# Mutations in a minibinder designed against a DUF3291 domain-containing protein

The target is a DUF3291 domain-containing protein from Stappiaceae.

Target sequence: MARYHVSVTGLRLKSWFHVVLFWRHAMPSYNQAREAEGNVLTDVLKREGVHHTLTVWESETAMKRFLYRGAHRKAIKTFPRIATGTTWSYGSDEIPSWPEALAQLEKHGRTYTAPG

Starting binder sequence: MSIKEIFKKFMEEFEEKIEKNFGGNPKKKKKMEKFAEMMQQSFDEFMKNNGDDEYDDKYDDELEEIMFELEAEFGFEKFAKFFEKFFEKLLKAQ

Modelled complex:
């Protein structure tokens, strides 16, 4: 069993004007993740027009408790309307760097267009 | 600089941009002022709830409608970059 559970996501907004609605939900979701039990790291990176989120958790169970609650639950309903993207999660014995997490997302990422 | 001070400065700059870009068109200016008011309300809820269960999405449809109406408006893309910088500052201040 790996020491950490890592989640990495990339979202590309469908239109430039969606940045405000994205911010409306992304900021509370970021805070929720940082404050969630079992969260080890929450970080964001915008690269080549893509909004990336990296979260690291003590366990997959800790991450799942976060996913469908509070602000992130609402973000899951909203983001498919305003963005397309990919997501990936995996077990790791180390906290990844951004290049490592993005490589995982590039190689394994699954389309995140319709969870809701 | 605190999250509240960052937002206050952002809203002051936003109001200046509204006047600069829409000051000669009262209907468009009024729509942009309503949008600014909605942003203020969203921020106030964010500060109170900090992402807990009381956060709601009741403004989402209205925000999207206003943004869609403004998509055809020349100049709104400039506001998108302005908002992105604000978002980055808030994240760094946390």

All structures and effects described here come from computation, and none has been measured experimentally.

1. The starting binder is the first template, meaning the best design so far, and receives Glu64Lys, Glu77Ala and Glu84Asn. Glu64 lies against target Leu21 and pairs with target Arg81, Glu77 touches target Trp16, and Glu84 pairs with target Lys46. The candidate is predicted to bind worse and is discarded. No reliable binding position emerges, perhaps because two salt bridges are removed together and a lysine now faces an arginine.

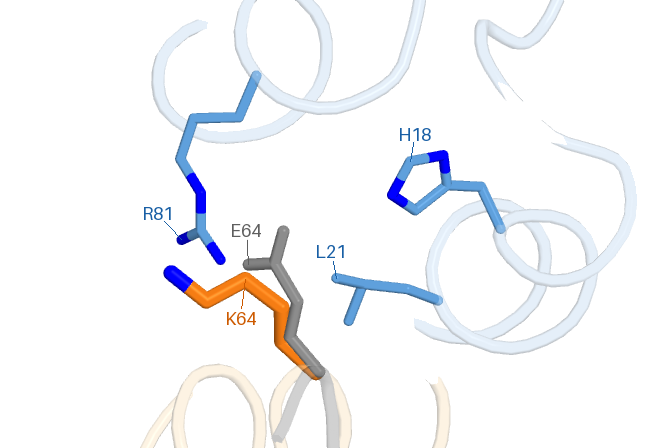
Glu64Lys near target His18, Leu21 and Arg81, with the designs superposed and, as in all close-ups, the old side chain gray, the new one orange and target residues blue. The close-ups each come from a single predicted structure, whose polar contacts are dashed; the text goes by what most predictions agree on, which may be fewer bonds.

2. Glu71Arg and Phe87Asp replace a helix 3 residue touching target Phe17 and a helix 4 residue resting on target Trp23. The modelled interface improves greatly, and this candidate becomes the template. Arg71 stays against target Phe17, while Asp87 touches target Val19, hydrogen-bonds to target Trp23 and His51, and forms a salt bridge with target Lys46. A carboxylate can satisfy these polar groups as a phenyl ring cannot, which probably helps, although the two mutations are not separated.

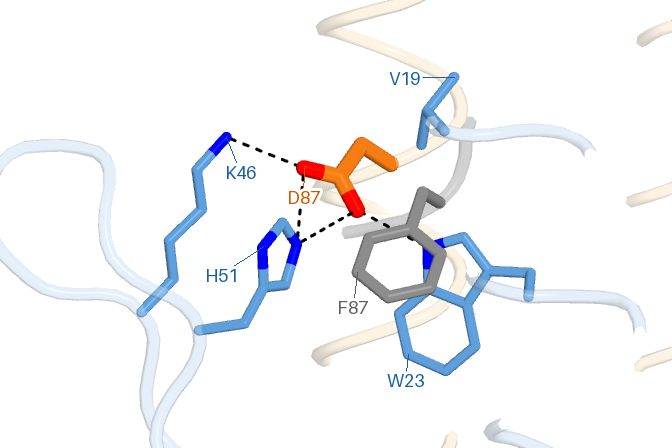
Phe87Asp with target Val19, Trp23, Lys46 and His51, the designs superposed.

3. Phe79Glu alters a contact with target Trp16. It is paired with Gln94Met at the binder's C terminus, where glutamine meets target Trp23, Tyr30 and Val44 and its backbone hydrogen-bonds to target Arg34. The pair is predicted to diminish binding and is not kept. Glu79 still touches target Trp16, but a carboxylate is probably a poorer partner for that ring. Met94 adds contact with target Met27 and loses the hydrogen bond.

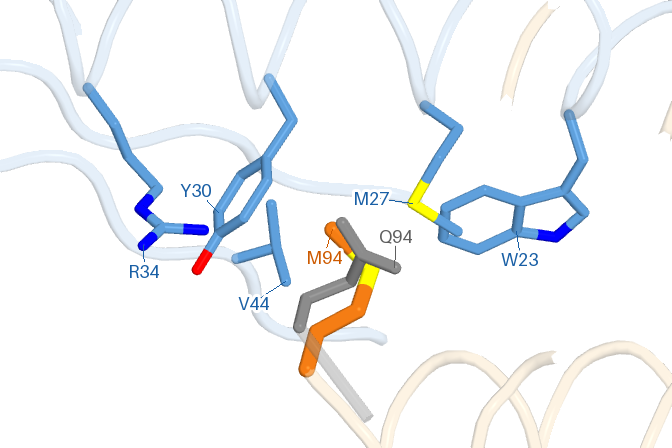
Gln94Met with target Trp23, Met27, Tyr30, Arg34 and Val44.

4. Phe43Glu changes a helix 2 residue that only grazes target Met27, and Leu91Lys changes one nestled among target Trp23, Val44, Lys46 and His51. This candidate is expected to be a much weaker binder, so the template stands. The model cannot place it with confidence. Both mutations put charge at hydrophobic positions, and Lys91 could also repel target Lys46.

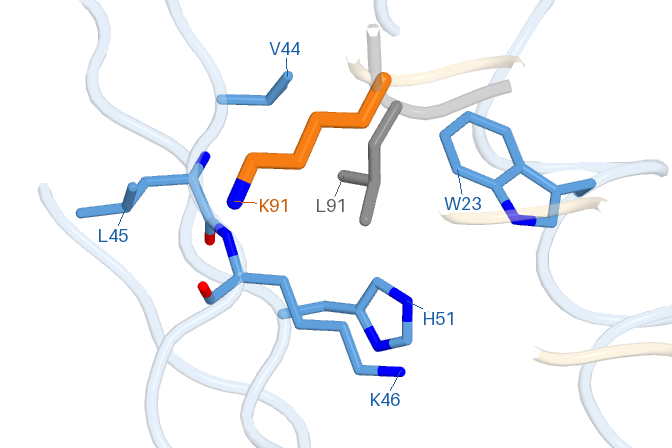
Leu91Lys with target Trp23, Val44, Leu45, Lys46 and His51, the designs superposed.

5. Asp56Ser, Gly75Pro and Ala80Lys are introduced together. The backbone of loop residue Asp56 hydrogen-bonds to target Arg24, Gly75 has no stable target contact, and Ala80 touches target Trp16. The mutations are predicted to be tolerated without benefit, and the template is retained. Ser56 keeps the hydrogen bond, which needs no particular side chain, Pro75 stays clear of the target, and Lys80 still meets target Trp16.

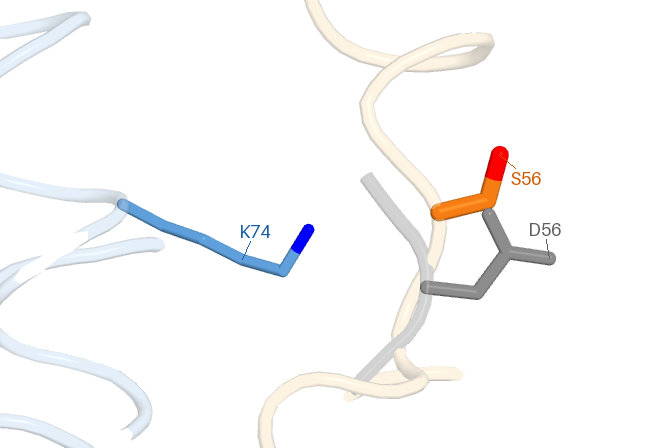
Asp56Ser with target Lys74.

6. Glu84Gln and Leu90Tyr both fall in helix 4, where Glu84 pairs with target Lys46 and Leu90 sits against target Trp23 and Met27. The modelled interface deteriorates sharply, and neither is kept. No dependable arrangement of the complex is found. Glutamine cannot form the salt bridge, and tyrosine may be too bulky for the space leucine fills.

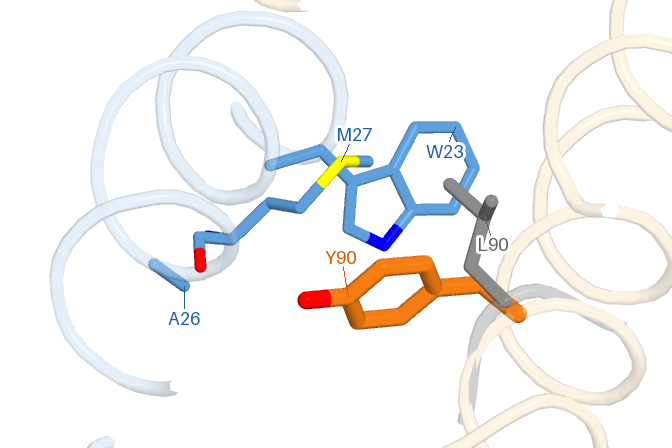
Leu90Tyr with target Trp23, Ala26 and Met27.

7. Phe79Arg replaces the ring beside target Trp16, and Asp87Glu lengthens the acid that engages target Trp23, Lys46 and His51. The pair is predicted to be highly damaging and is discarded. The binding position becomes uncertain. Glu87 preserves the charge, but its extra methylene may misalign the hydrogen bonds; losing the aromatic Phe79 could equally be responsible.

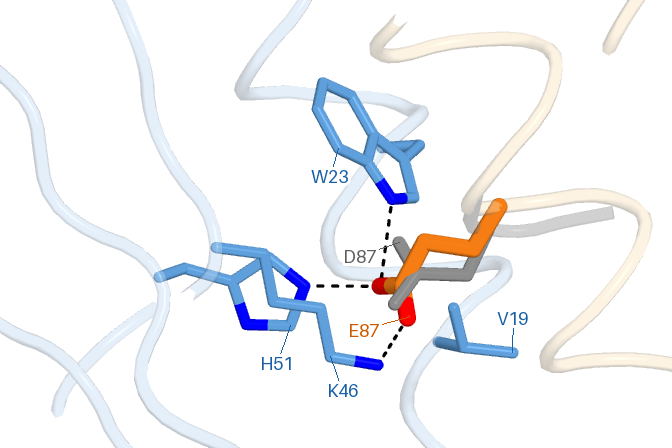
Asp87Glu with target Val19, Trp23, Lys46 and His51.

8. Asp56Ser is combined with Glu64Leu and Leu91Val. The template residues supply, respectively, a backbone hydrogen bond to target Arg24, contacts with target Leu21 and Arg81, and packing against target Trp23, Val44, Lys46 and His51. The candidate is predicted to bind worse and is set aside. Ser56 keeps its bond, but Leu64 merely touches target Arg81 without a salt bridge, and the shorter Val91 no longer reaches target Val44 or His51. Either loss could contribute.

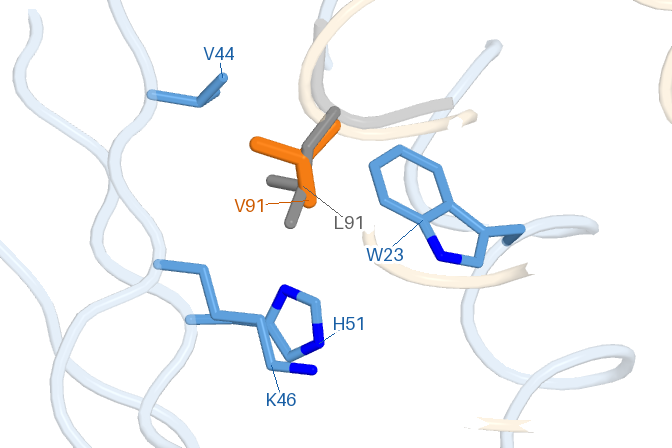
Leu91Val with target Trp23, Val44, Lys46 and His51.

9. Ser42Lys and Asp61Glu change a hydrogen-bond partner of target Arg24 and a salt-bridge partner of target Arg81. Together they are predicted to diminish binding greatly, and the template stays. Both new residues barely reach those arginines, and binder Tyr55 loses hydrogen bonds to target His25 and Lys74. Lys42 probably repels target Arg24, while the longer Glu61 may be poorly positioned despite its matching charge.

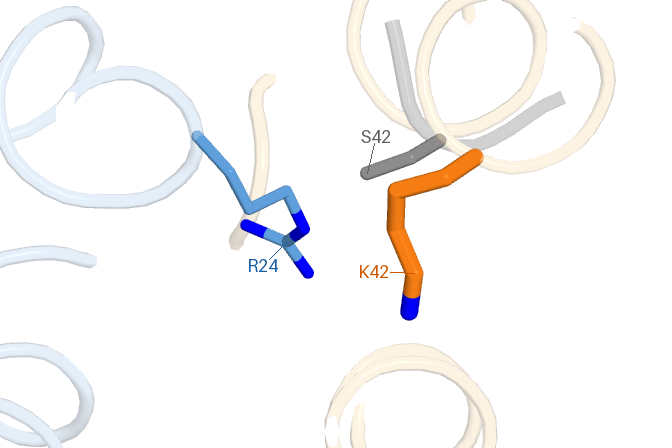
Ser42Lys with target Arg24.

10. Ala80Phe and Leu90Trp enlarge residues touching target Trp16 and target Trp23 and Met27, respectively. A much weaker binder is expected, and the mutations are dropped. The model settles on no reliable complex. Together with candidate 6, this suggests that position 90 lacks room for a large ring, although Phe80 may also crowd the interface.

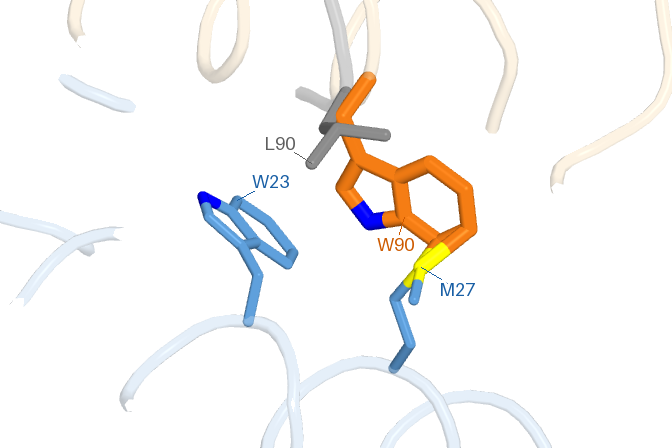
Leu90Trp with target Trp23 and Met27.

11. Phe35Leu, Leu63Ile and Ala80Lys alter residues that, in turn, graze target Val20, lie against target Val20 and Leu21, and touch target Trp16. The set is predicted to be advantageous and becomes the template. Leu35 has no stable target contact, Ile63 retains only target Leu21, and Lys80 stays on target Trp16. Elsewhere, binder Glu64 gains a hydrogen bond to target His18 and binder Phe46 meets target Arg24. The mutated residues' own contacts do not explain the gain, which may reflect subtle repacking of the helices.

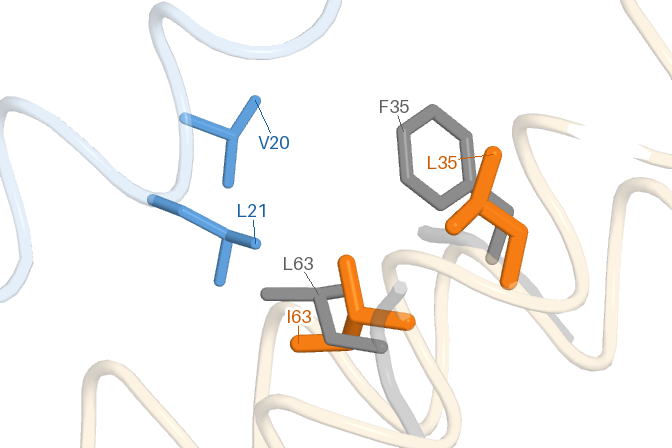
Leu63Ile and Phe35Leu with target Val20 and Leu21.

12. Ile3Leu changes a helix 1 residue touching target Met27, and Asn25Lys changes a loop residue with no lasting target contact. The modelled interface deteriorates, so the template is unchanged. Leu3 still touches target Met27 and Lys25 makes no stable contact, but binder Phe46 leaves target Arg24. The contacts offer little explanation.

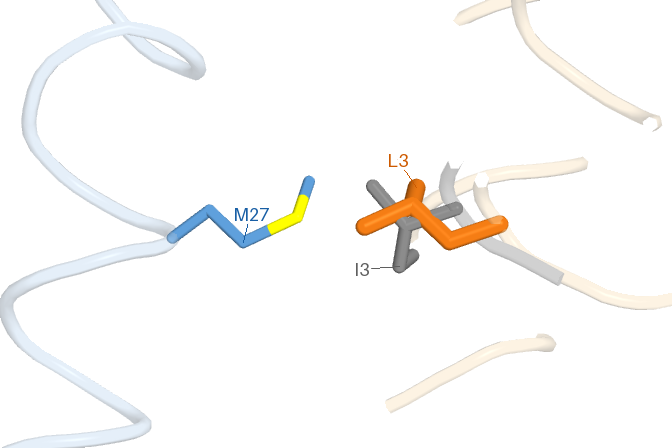
Ile3Leu with target Met27.

13. Ile3Leu, beside target Met27, is now combined with Ala72Glu and Gly75Pro, at positions that do not steadily touch the target. This candidate is predicted to bind worse and is not adopted. Leu3 keeps its contact and the other two gain none, while binder Phe46 and Glu77 lose interactions with target Arg24 and Trp16, respectively. The recurrence suggests that isoleucine's shape suits position 3 better, though Ile3Leu is never tested alone.

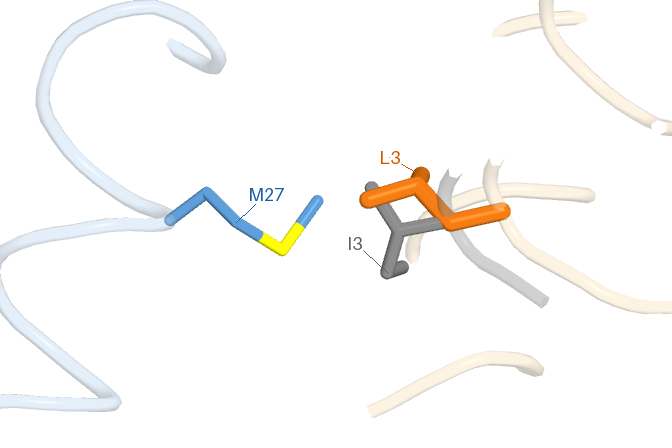
Ile3Leu with target Met27.

14. Phe68Leu replaces a ring lying against target Phe17 and His18, and Leu91Pro replaces a contact with target Trp23 and Lys46. The pair is predicted to be severely damaging and is rejected. Leu68 loses both contacts. Pro91 keeps its neighbours, but proline probably distorts the end of helix 4, consistent with binder Gln94 separating from target Trp23.

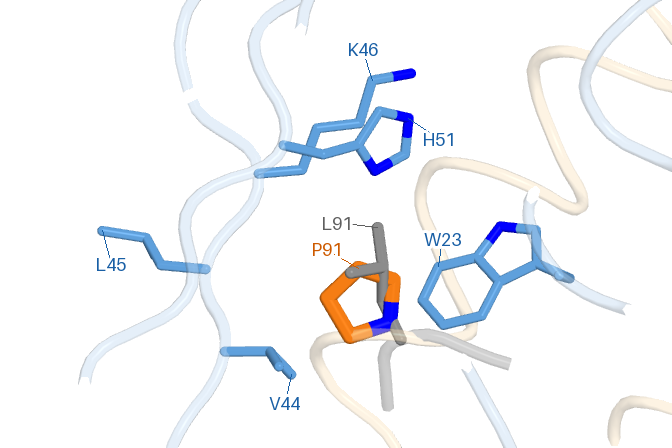
Leu91Pro with target Trp23, Val44, Leu45, Lys46 and His51.

15. Glu54Lys, Phe83Ile and Gln94Glu are made together. Glu54 grazes target Lys74, Phe83 covers target Trp16, Val19 and Val20, and Gln94 hydrogen-bonds to target Arg34 while touching target Trp23, Tyr30 and Val44. The candidate is expected to be a weaker binder and is not carried forward. Lys54 has no stable contact, Ile83 loses target Val20, and Glu94 only brushes target Arg34 despite the complementary charge. Reduced packing at positions 83 and 94 is a plausible cause.

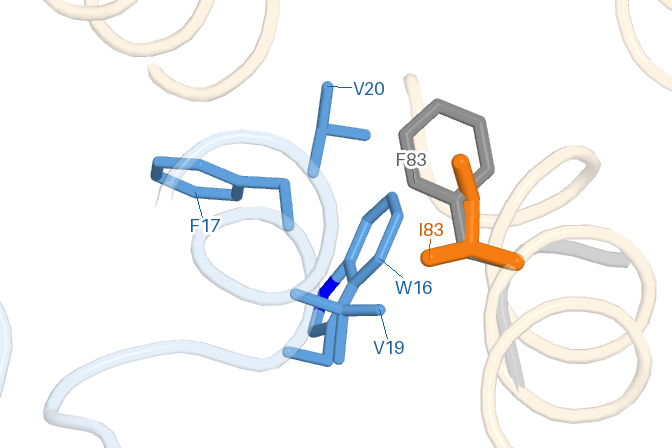
Phe83Ile with target Trp16, Phe17, Val19 and Val20.

16. Asp56Ser, at the backbone contact with target Arg24, accompanies Arg71Tyr, beside target Phe17. The modelled interface is about as good as before, and the template remains. Both interactions persist. Position 71 apparently needs no positive charge, which points indirectly to Asp87 as the main contributor in candidate 2.

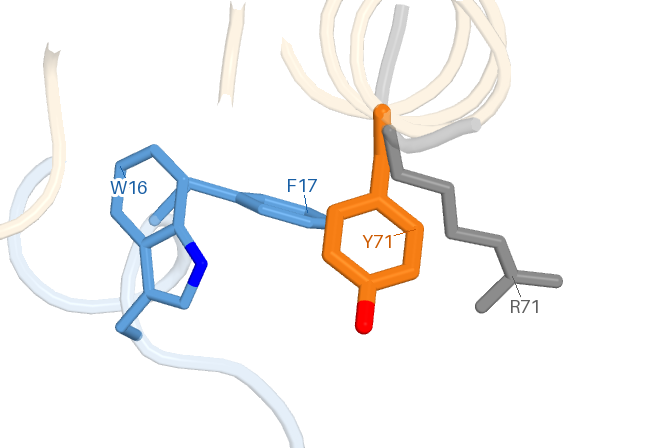
Arg71Tyr with target Trp16 and Phe17.

17. Asp57Ser changes a loop residue that skims target His25 and Lys74, and Glu77Trp replaces a hydrogen-bond partner of target Trp16. Both are predicted to be tolerated, with no gain to displace the template. Ser57 remains peripheral, and Trp77 rests against target Trp16, so ring packing may substitute for the hydrogen bond.

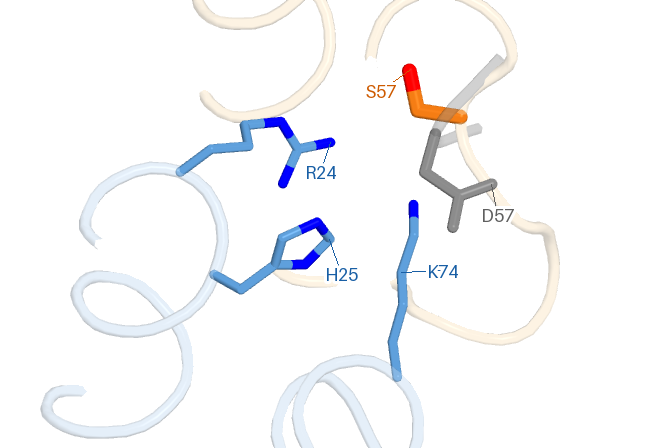
Asp57Ser with target Arg24, His25 and Lys74.

18. Asp57Gln, Ile63Tyr and Glu64His are combined. Asp57 skims target His25 and Lys74, Ile63 touches target Leu21, and Glu64 engages target His18, Leu21 and Arg81. Predicted binding is essentially unchanged, and the template is kept. Gln57 has no stable contact and His64 only grazes its neighbours, but Tyr63 covers both target Val20 and Leu21. New salt bridges, from binder Glu45 and Asp56 to target Arg24 and from binder Asp53 to target Lys77, may offset the loss at position 64.

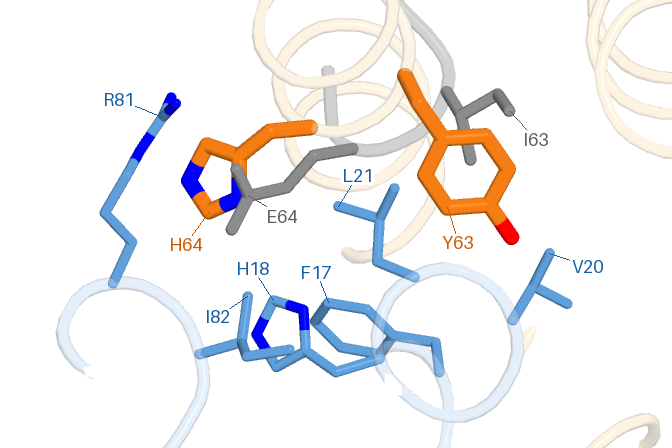
Glu64His and Ile63Tyr with target Phe17, His18, Val20, Leu21, Arg81 and Ile82.

19. Asp52Glu, Phe76Leu and Asp87Arg alter a glancing contact with target Gln32 and Gly70, a ring against target Trp16 and Phe17, and the acid held by target Trp23, Lys46 and His51. The candidate is predicted to bind far worse and is discarded. It has no well-defined position on the target. Arg87 would place a bulky positive group beside target Lys46, and Leu76 gives up aromatic packing; either could be at fault.

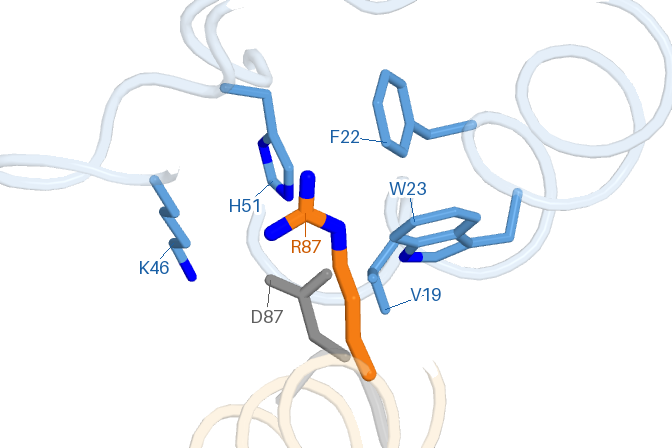
Asp87Arg with target Val19, Phe22, Trp23, Lys46 and His51, the designs superposed.

The best design overall is candidate 11, carrying Phe35Leu, Leu63Ile, Glu71Arg, Ala80Lys and Phe87Asp. Its interface is modelled with confidence, and it is predicted to bind far better than the starting binder.

Final binder sequence: MSIKEIFKKFMEEFEEKIEKNFGGNPKKKKKMEKLAEMMQQSFDEFMKNNGDDEYDDKYDDEIEEIMFELRAEFGFEKFKKFFEKFDEKLLKAQ

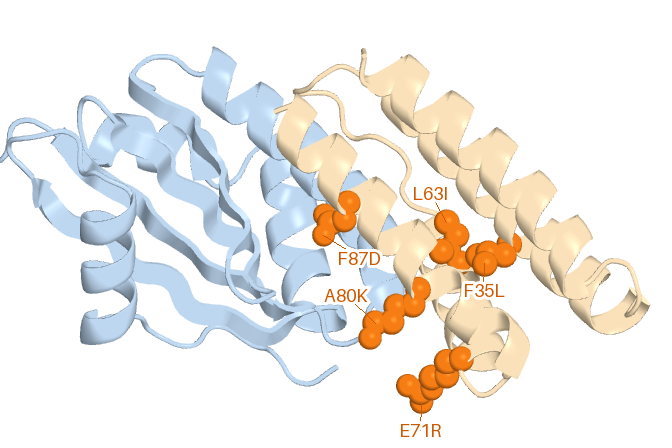
The final complex, with the target pale blue, the binder pale orange and side chains that differ from the start shown as orange spheres.

Because mutations were always made in groups, preferences at single positions are inferences. The predictions favor a binder that covers the exposed hydrophobic residues of the target helix, with phenylalanines at binder positions 68, 76, 79 and 83 around target Trp16, Phe17, Val19 and Val20. Near target Trp23 they favor leucines at binder positions 90 and 91 and glutamine at 94, while isoleucine at 3 suits target Met27. Among polar contacts, they favor a short acid at binder position 87 for target Trp23, Lys46 and His51, along with binder Glu84, Ser42 facing target Arg24, and Asp61 facing target Arg81. Binder Glu64 also pairs with that arginine, though its loss can apparently be compensated.

Binder positions 56, 57, 63, 71 and 77 appear more permissive. The predictions disfavor positive charges facing target Arg24, Lys46 or Arg81, longer acids at binder positions 61 and 87, large rings at 90, charged residues at 79, and lysine, valine or proline at 91.